The target is a DUF86 domain-containing protein from an unclassified Prevotella, or possibly one domain of it. Its binding site is mostly helical, with hydrophobic side chains bordered by polar ones.

Target sequence: MREPLKDKNRLEHIVSAIDIILDRAAGMSLEELTADRMLYGGIVYHTMIIGEAAYKLSQEFVTTHPETPWVKIADMRHHLVHGYYQVDAHIVWLVIQNNLRPLREQVSRYLSETDWEEWEKQKFTPQTNPNRK

Starting minibinder: SMSVKEVVQKVEEMKKQGKSLREIIKFVEEQIEKSNGKSAEDRAKLNALLPDLLWEALGRKNSQNQ

The binder has 66 residues, so any higher number below belongs to the target. At the start, the binder's third helix and following loop lie against target Met76, Ile91, Val95 and Asn99, while its second helix reaches Asp88 and His90. All structures and binding outcomes here are computed, not measured. Each mutant is built on and compared with the reference, the best design so far.

## Mutant 1

Due to Ile25→Gln + Gly59→Asn, the predicted interaction is severely undermined. Binder Ile25 rests on target Ile91, while loop residue Gly59 only grazes the surface around Met76. The mutant has no reliable pose, so either a polar group beside Ile91 or a crowded loop could be responsible.

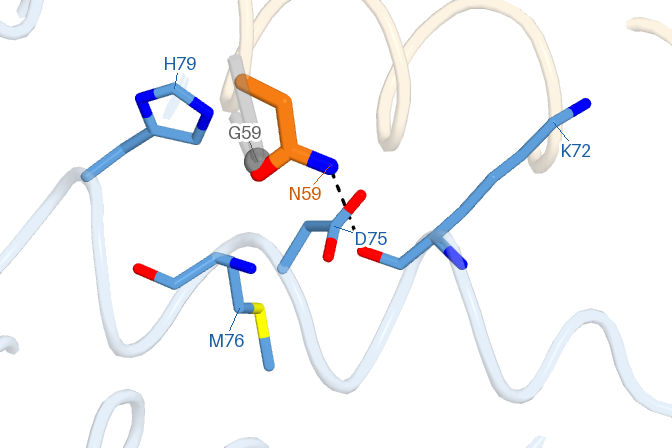
Gly59→Asn near target Lys72, Asp75, Met76 and His79, with the old side chain gray, the new one orange and target residues blue. The close-ups each come from a single predicted structure, whose polar contacts are dashed; the description keeps to bonds found in a majority of the models.

## Mutant 2

If Glu29→Asp + Lys61→Arg is engineered into this binder, the target is expected to find it a looser partner. The shorter Asp29 still hydrogen-bonds to target His90 and touches Leu94. Arg61, however, finds no steady replacement for the lysine's contact with His82, and binder Arg22 stops packing on Asp88.

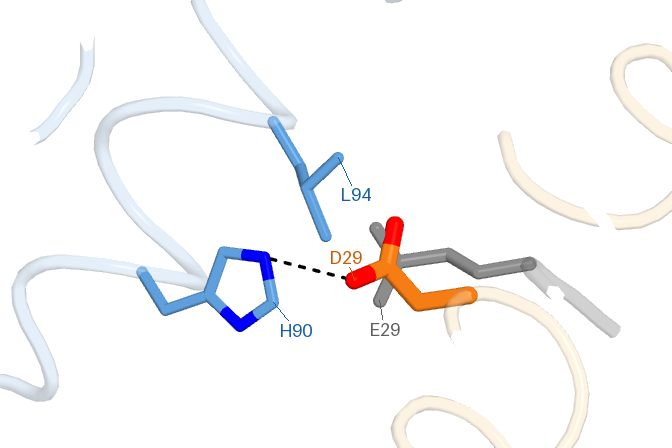
Glu29→Asp beside target His90 and Leu94.

## Mutant 3

The Trp55→Tyr + Leu58→Ala variant is predicted to be far less able to bind, with no dependable placement. Trp55 spreads across target Pro69, Ile73, Met76 and Leu103, and Leu58 covers Met76, Ile91 and Val95. Shrinking both probably removes too much hydrophobic surface.

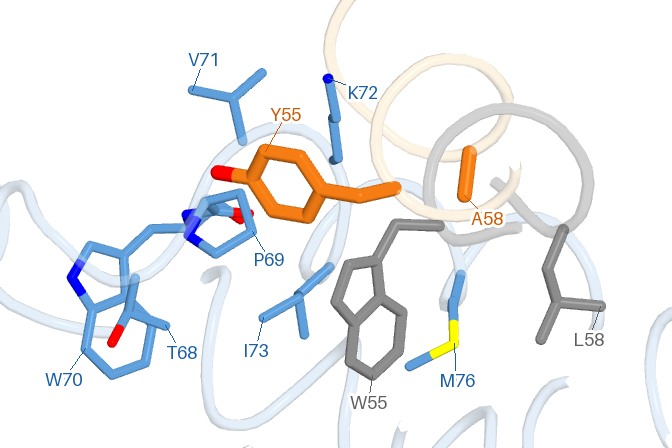
Trp55→Tyr + Leu58→Ala laid onto the reference pose, near target Pro69, Lys72, Ile73 and Met76.

## Mutant 4

If the binder is given Gly59→Asp + Lys61→His, it is expected to bind much worse. The model cannot dock it with confidence. Aspartate adds bulk and negative charge near target Asp75, and histidine replaces the lysine that reaches His82; either could hurt.

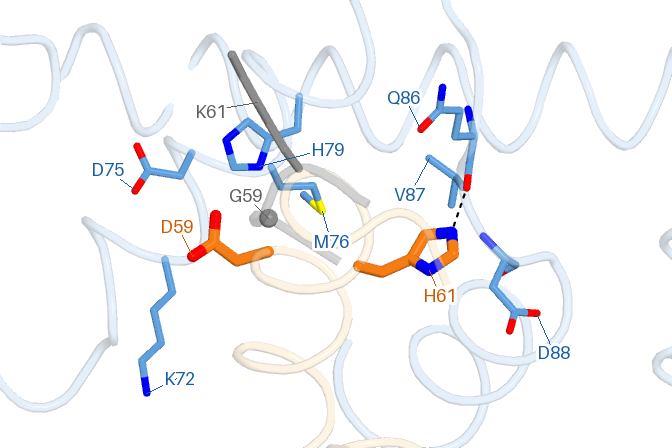
Gly59→Asp + Lys61→His near target Asp75, Met76, His79 and Gln86.

## Mutant 5

Due to Leu58→Thr + Lys61→Arg, the modelled interaction is greatly weakened and the pose becomes uncertain. Mutant 2 carries Arg61 and still docks, so suspicion falls on threonine, a short, polar substitute for a leucine among target Met76, Ile91 and Val95.

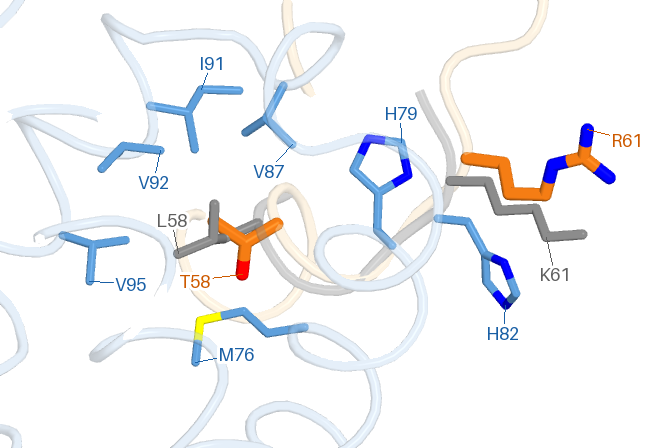
Leu58→Thr + Lys61→Arg near target Met76, His82, Ile91 and Val95.

## Mutant 6

With Pro51→Ile + Leu58→Ile engineered in, the target is predicted to find the binder a tighter partner. Ile51, in the third helix, keeps the backbone hydrogen bond to target Asn99 and adds packing on Asn98 and Asn99. Ile58 retains the leucine's hydrophobic partners and gains Val92. The added packing apparently outweighs lost hydrogen bonds from position 58 to His79 and from Glu29 to His90. This becomes the reference.

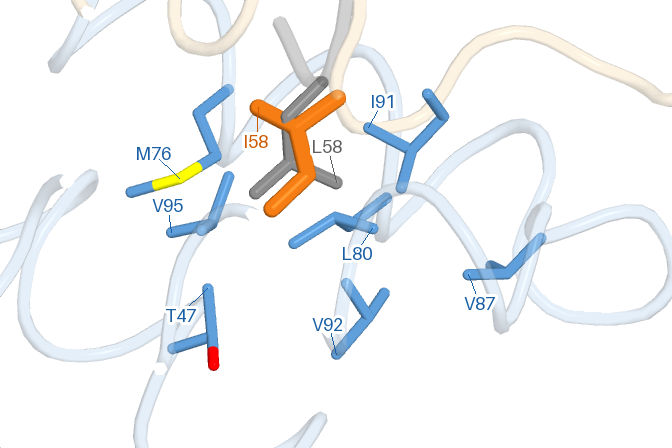
Leu58→Ile among target Met76, Ile91, Val92 and Val95.

## Mutant 7

The Arg22→Tyr + Leu54→Met variant is computed to be much less able to bind, and no convincing complex emerges. Tyrosine cannot reproduce Arg22's salt bridge to target Asp88. Methionine, meanwhile, substitutes a flexible chain for the leucine seated against Ile91, Leu94, Asn98 and Asn99.

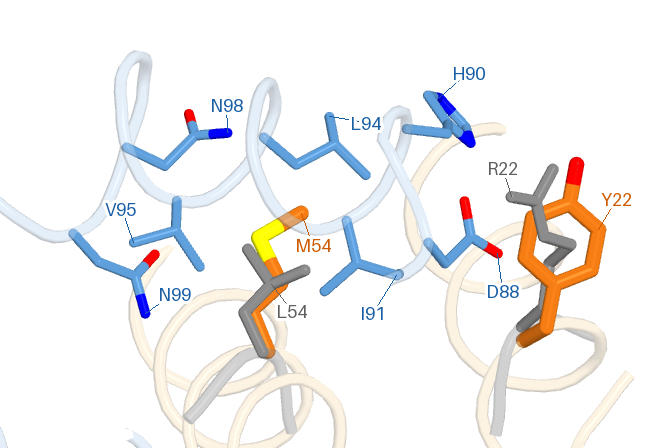
Arg22→Tyr + Leu54→Met near target Asp88, His90, Leu94 and Asn99.

## Mutant 8

Given Ile51→Val + Glu56→Gly, the binder is predicted to bind far worse, without a trustworthy pose. Valine only trims the side chain lying on target Asn98 and Asn99, and Glu56 merely brushes Lys72. The contacts explain little; glycine may destabilize the third helix.

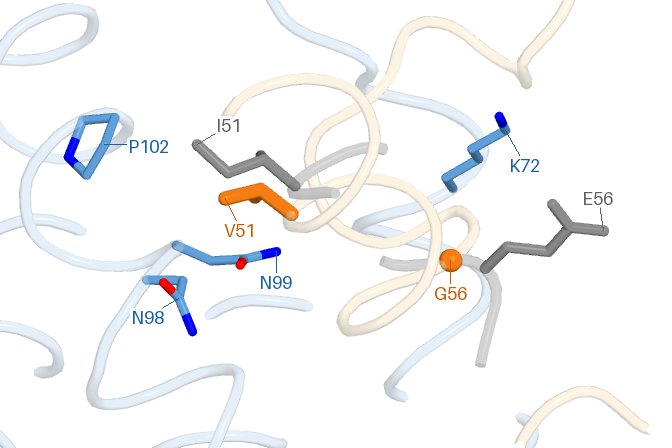
Ile51→Val + Glu56→Gly laid onto the reference pose, near target Lys72, Asn98 and Asn99.

## Mutant 9

Due to Leu54→Phe + Ile58→Val, the predicted interaction is badly undermined, leaving the placement unresolved. Both positions press on the target ridge around Ile91. The ring may be too bulky at one and valine too short at the other, so staying hydrophobic is apparently not enough.

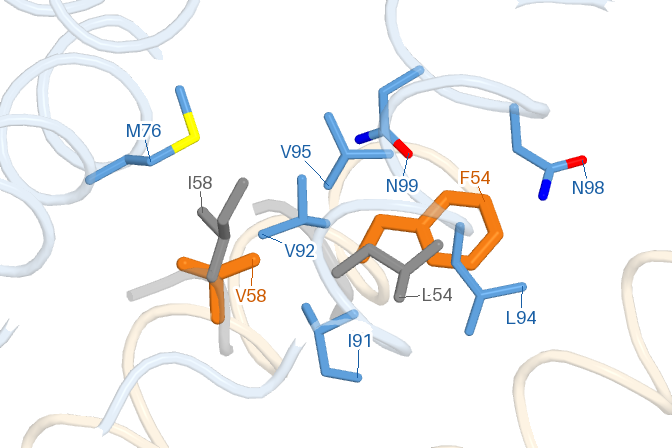
Leu54→Phe + Ile58→Val near target Met76, Ile91, Leu94 and Val95.

## Mutant 10

If Ala57→Leu + Ile58→Pro is introduced, the target is expected to find a much looser partner. No credible pose remains. Leucine enlarges the side chain facing target Ile91, while proline restricts the loop backbone and probably cannot cover Met76, Val92 and Val95 as isoleucine does.

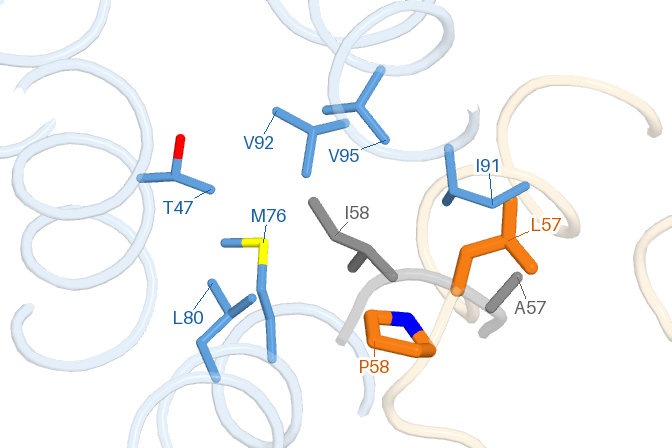
Ala57→Leu + Ile58→Pro laid onto the reference pose, near target Met76, Ile91, Val92 and Val95.

## Mutant 11

The Ile51→Glu + Ile58→Leu variant is predicted to be about as able to bind as the reference, which stays. Glu51 holds target Asn99 but releases Asn98, and Leu58 gives up Val92. This mutant differs from the start only at position 51, suggesting that replacing the proline accounts for much of the earlier gain.

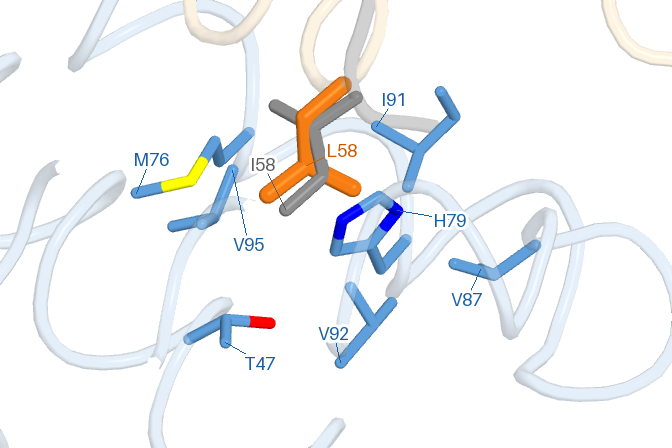
Ile58→Leu among target Met76, Ile91, Val92 and Val95.

## Mutant 12

If the binder is given Arg22→Gln + Leu54→Phe, it is expected to bind much worse. Neutral glutamine forfeits the salt bridge to target Asp88, and Phe54 again accompanies an uncertain pose. That recurrence casts doubt on the ring without isolating it.

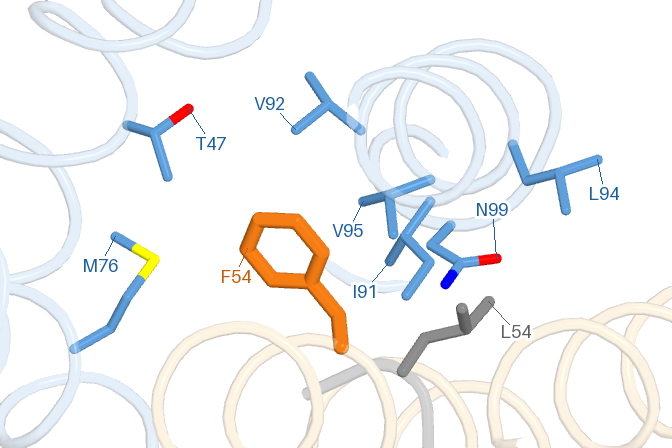
Leu54→Phe near target Ile91, Leu94, Val95 and Asn99.

## Mutant 13

Due to Ile51→Thr + Leu54→Met, the computed interaction is sharply weakened, with no reliable docking. Both changes disturb the packing on target Asn98 and Asn99. Position 51 accepts polar glutamate, so methionine is the likelier cause, although threonine's short reach may contribute.

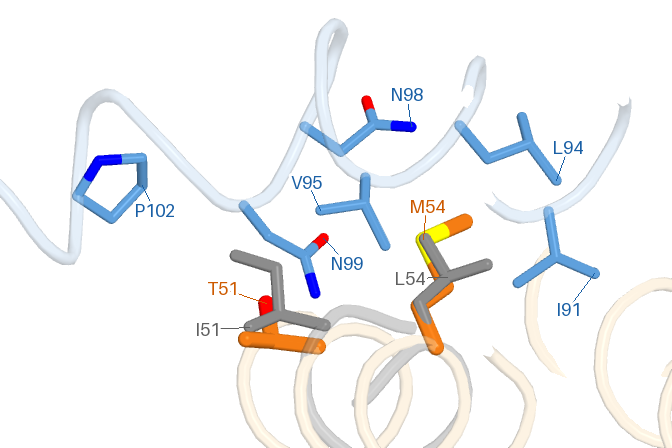
Ile51→Thr + Leu54→Met near target Leu94, Asn98, Asn99 and Pro102.

## Mutant 14

With Ile51→Arg + Ala57→Phe built in, the target is predicted to find a tighter partner. Arginine's long chain keeps the contacts with target Asn98 and Asn99 and extends to Pro102, while Phe57 offers Ile91 a broader hydrophobic face. Binder Leu21 now also touches Ile91, and Arg60 packs against His79 and hydrogen-bonds to it. The two changes cannot be credited separately, and both pass into the new reference.

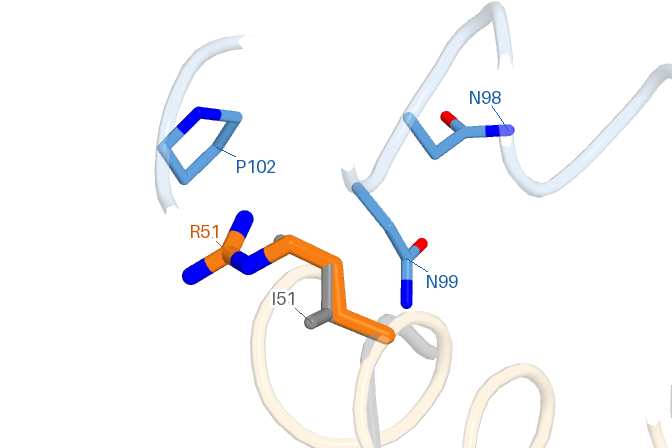
Ile51→Arg beside target Asn98, Asn99 and Pro102.

## Mutant 15

The Arg51→Gln + Gly59→Ser variant is predicted to be less able to bind. Gln51 preserves the arginine's contacts and adds a hydrogen bond to the target's Asn98 backbone. Ser59 touches Lys72 and bonds to His79 through its backbone, but binder Arg60 loses His79 and Leu21 leaves Ile91. A rearranged loop may cost more than the new bonds return.

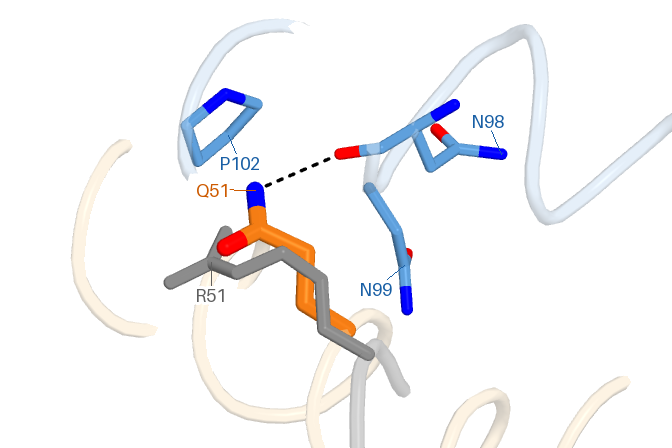
Arg51→Gln beside target Asn98, Asn99 and Pro102.

## Mutant 16

Given Ile25→Pro + Leu54→His, the binder is expected to bind worse. His54 keeps the leucine's partners and adds a hydrogen bond to target Asn99. However, both Pro25 and Leu21 lose hold of Ile91, plausibly because proline distorts the second helix.

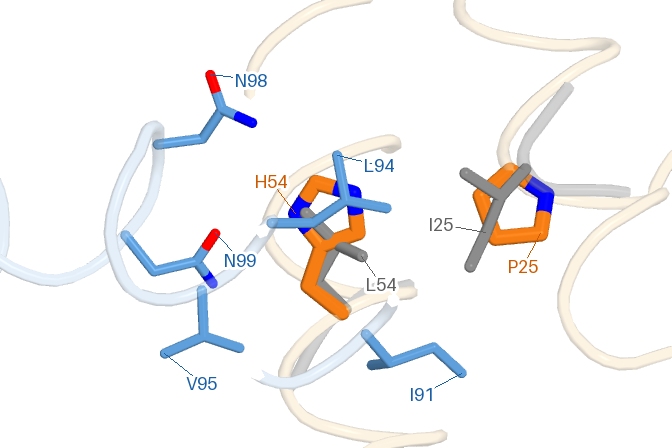
Ile25→Pro + Leu54→His near target Ile91, Leu94, Asn98 and Asn99.

## Mutant 17

Due to Arg22→His + Leu54→Ile, the predicted interaction is undermined. Ile54 adds target Val95 to its contacts, and His22 hydrogen-bonds to Asp88 and His90. These seem poor compensation for losing the salt bridge and binder Arg60's hold on His79.

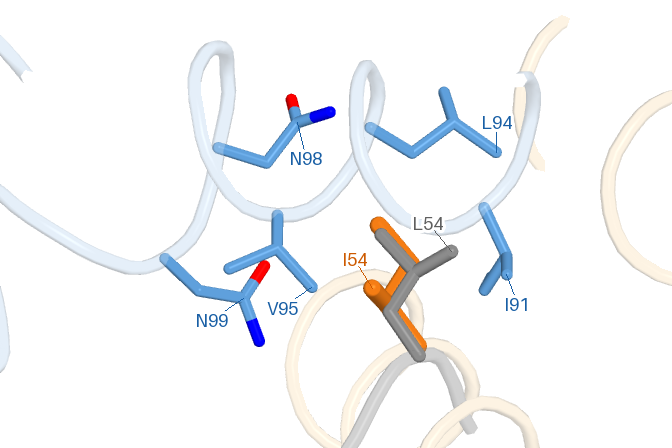
Leu54→Ile among target Leu94, Val95, Asn98 and Asn99.

## Mutant 18

If Arg51→Tyr + Leu54→Met is engineered in, the target is expected to find a far looser partner. Tyr51 trades target Asn98 for Pro69, while Met54 keeps the leucine's partners. These modest differences do not explain so large a drop, though every mutant carrying Met54 fares very poorly.

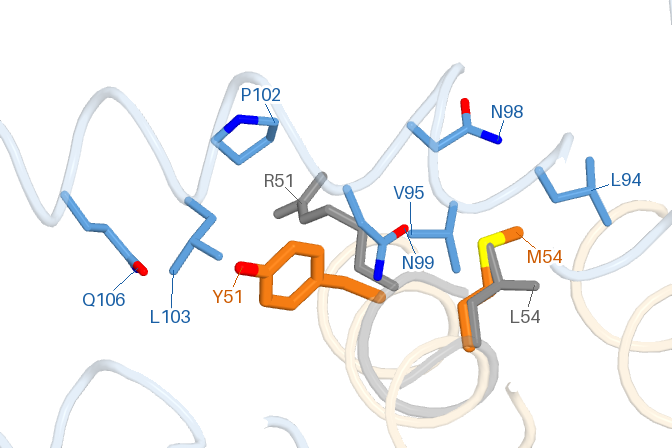
Arg51→Tyr + Leu54→Met near target Leu94, Asn98, Asn99 and Pro102.

## Mutant 19

The Leu54→Ile + Trp55→Ser variant is predicted to be much less able to bind. Ile54 retains its position's contacts, but Ser55 offers only a hydrogen bond to target Asn99, abandoning the tryptophan's hydrophobic patch. The binder shifts, and Ile58 slips off Ile91 and Val92. Ile54 accompanies a smaller loss in mutant 17, which points to the missing tryptophan.

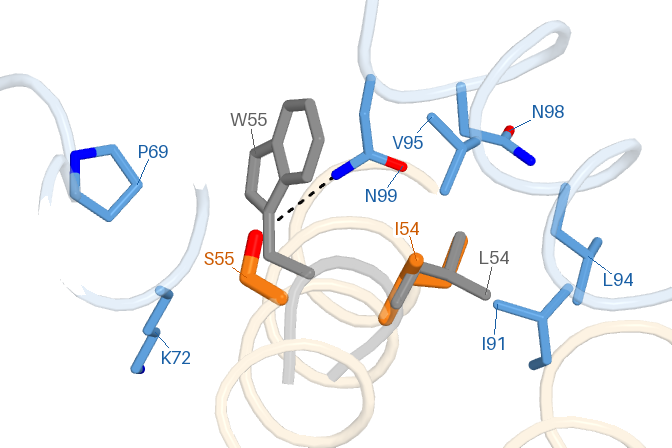
Leu54→Ile + Trp55→Ser near target Pro69, Lys72, Leu94 and Asn99.

## What the target wants

The best design is mutant 14, carrying Pro51→Arg + Ala57→Phe + Leu58→Ile relative to the start. It is predicted to bind far better than the starting binder, with a confidently modelled interface.

Final sequence: SMSVKEVVQKVEEMKKQGKSLREIIKFVEEQIEKSNGKSAEDRAKLNALLRDLLWEFIGRKNSQNQ

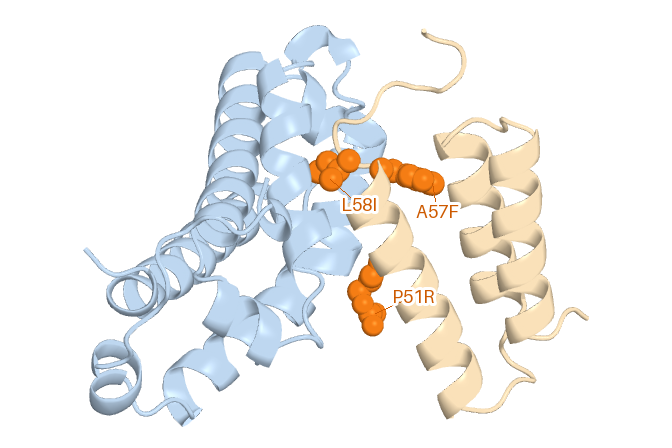
The whole final complex, with the target pale blue, the binder pale orange and side chains that differ from the start as orange spheres.

The predictions favor a hydrophobic core of binder Trp55 across target Pro69, Ile73, Met76 and Leu103, leucine at 54 against Leu94, Asn98 and Asn99, and isoleucine or leucine at 58 against Met76, Ile91 and Val95. Binder Leu21, Ile25 and Phe57 complete the cover over target Ile91.

At the rim, they favor arginines: at 22 to pair with target Asp88, at 60 to meet His79, and at 51 to reach across Asn98 and Asn99 to Pro102, although that position also accepts isoleucine and glutamate.

Because the changes come in pairs, the warnings are inferences. The predictions disfavor shrinking 55 or 58, placing methionine or phenylalanine at 54, removing the charge at 22, replacing Gly59 or Lys61, and putting proline or glycine into the contacting helices. Extra hydrogen bonds do not appear to make up for lost hydrophobic packing.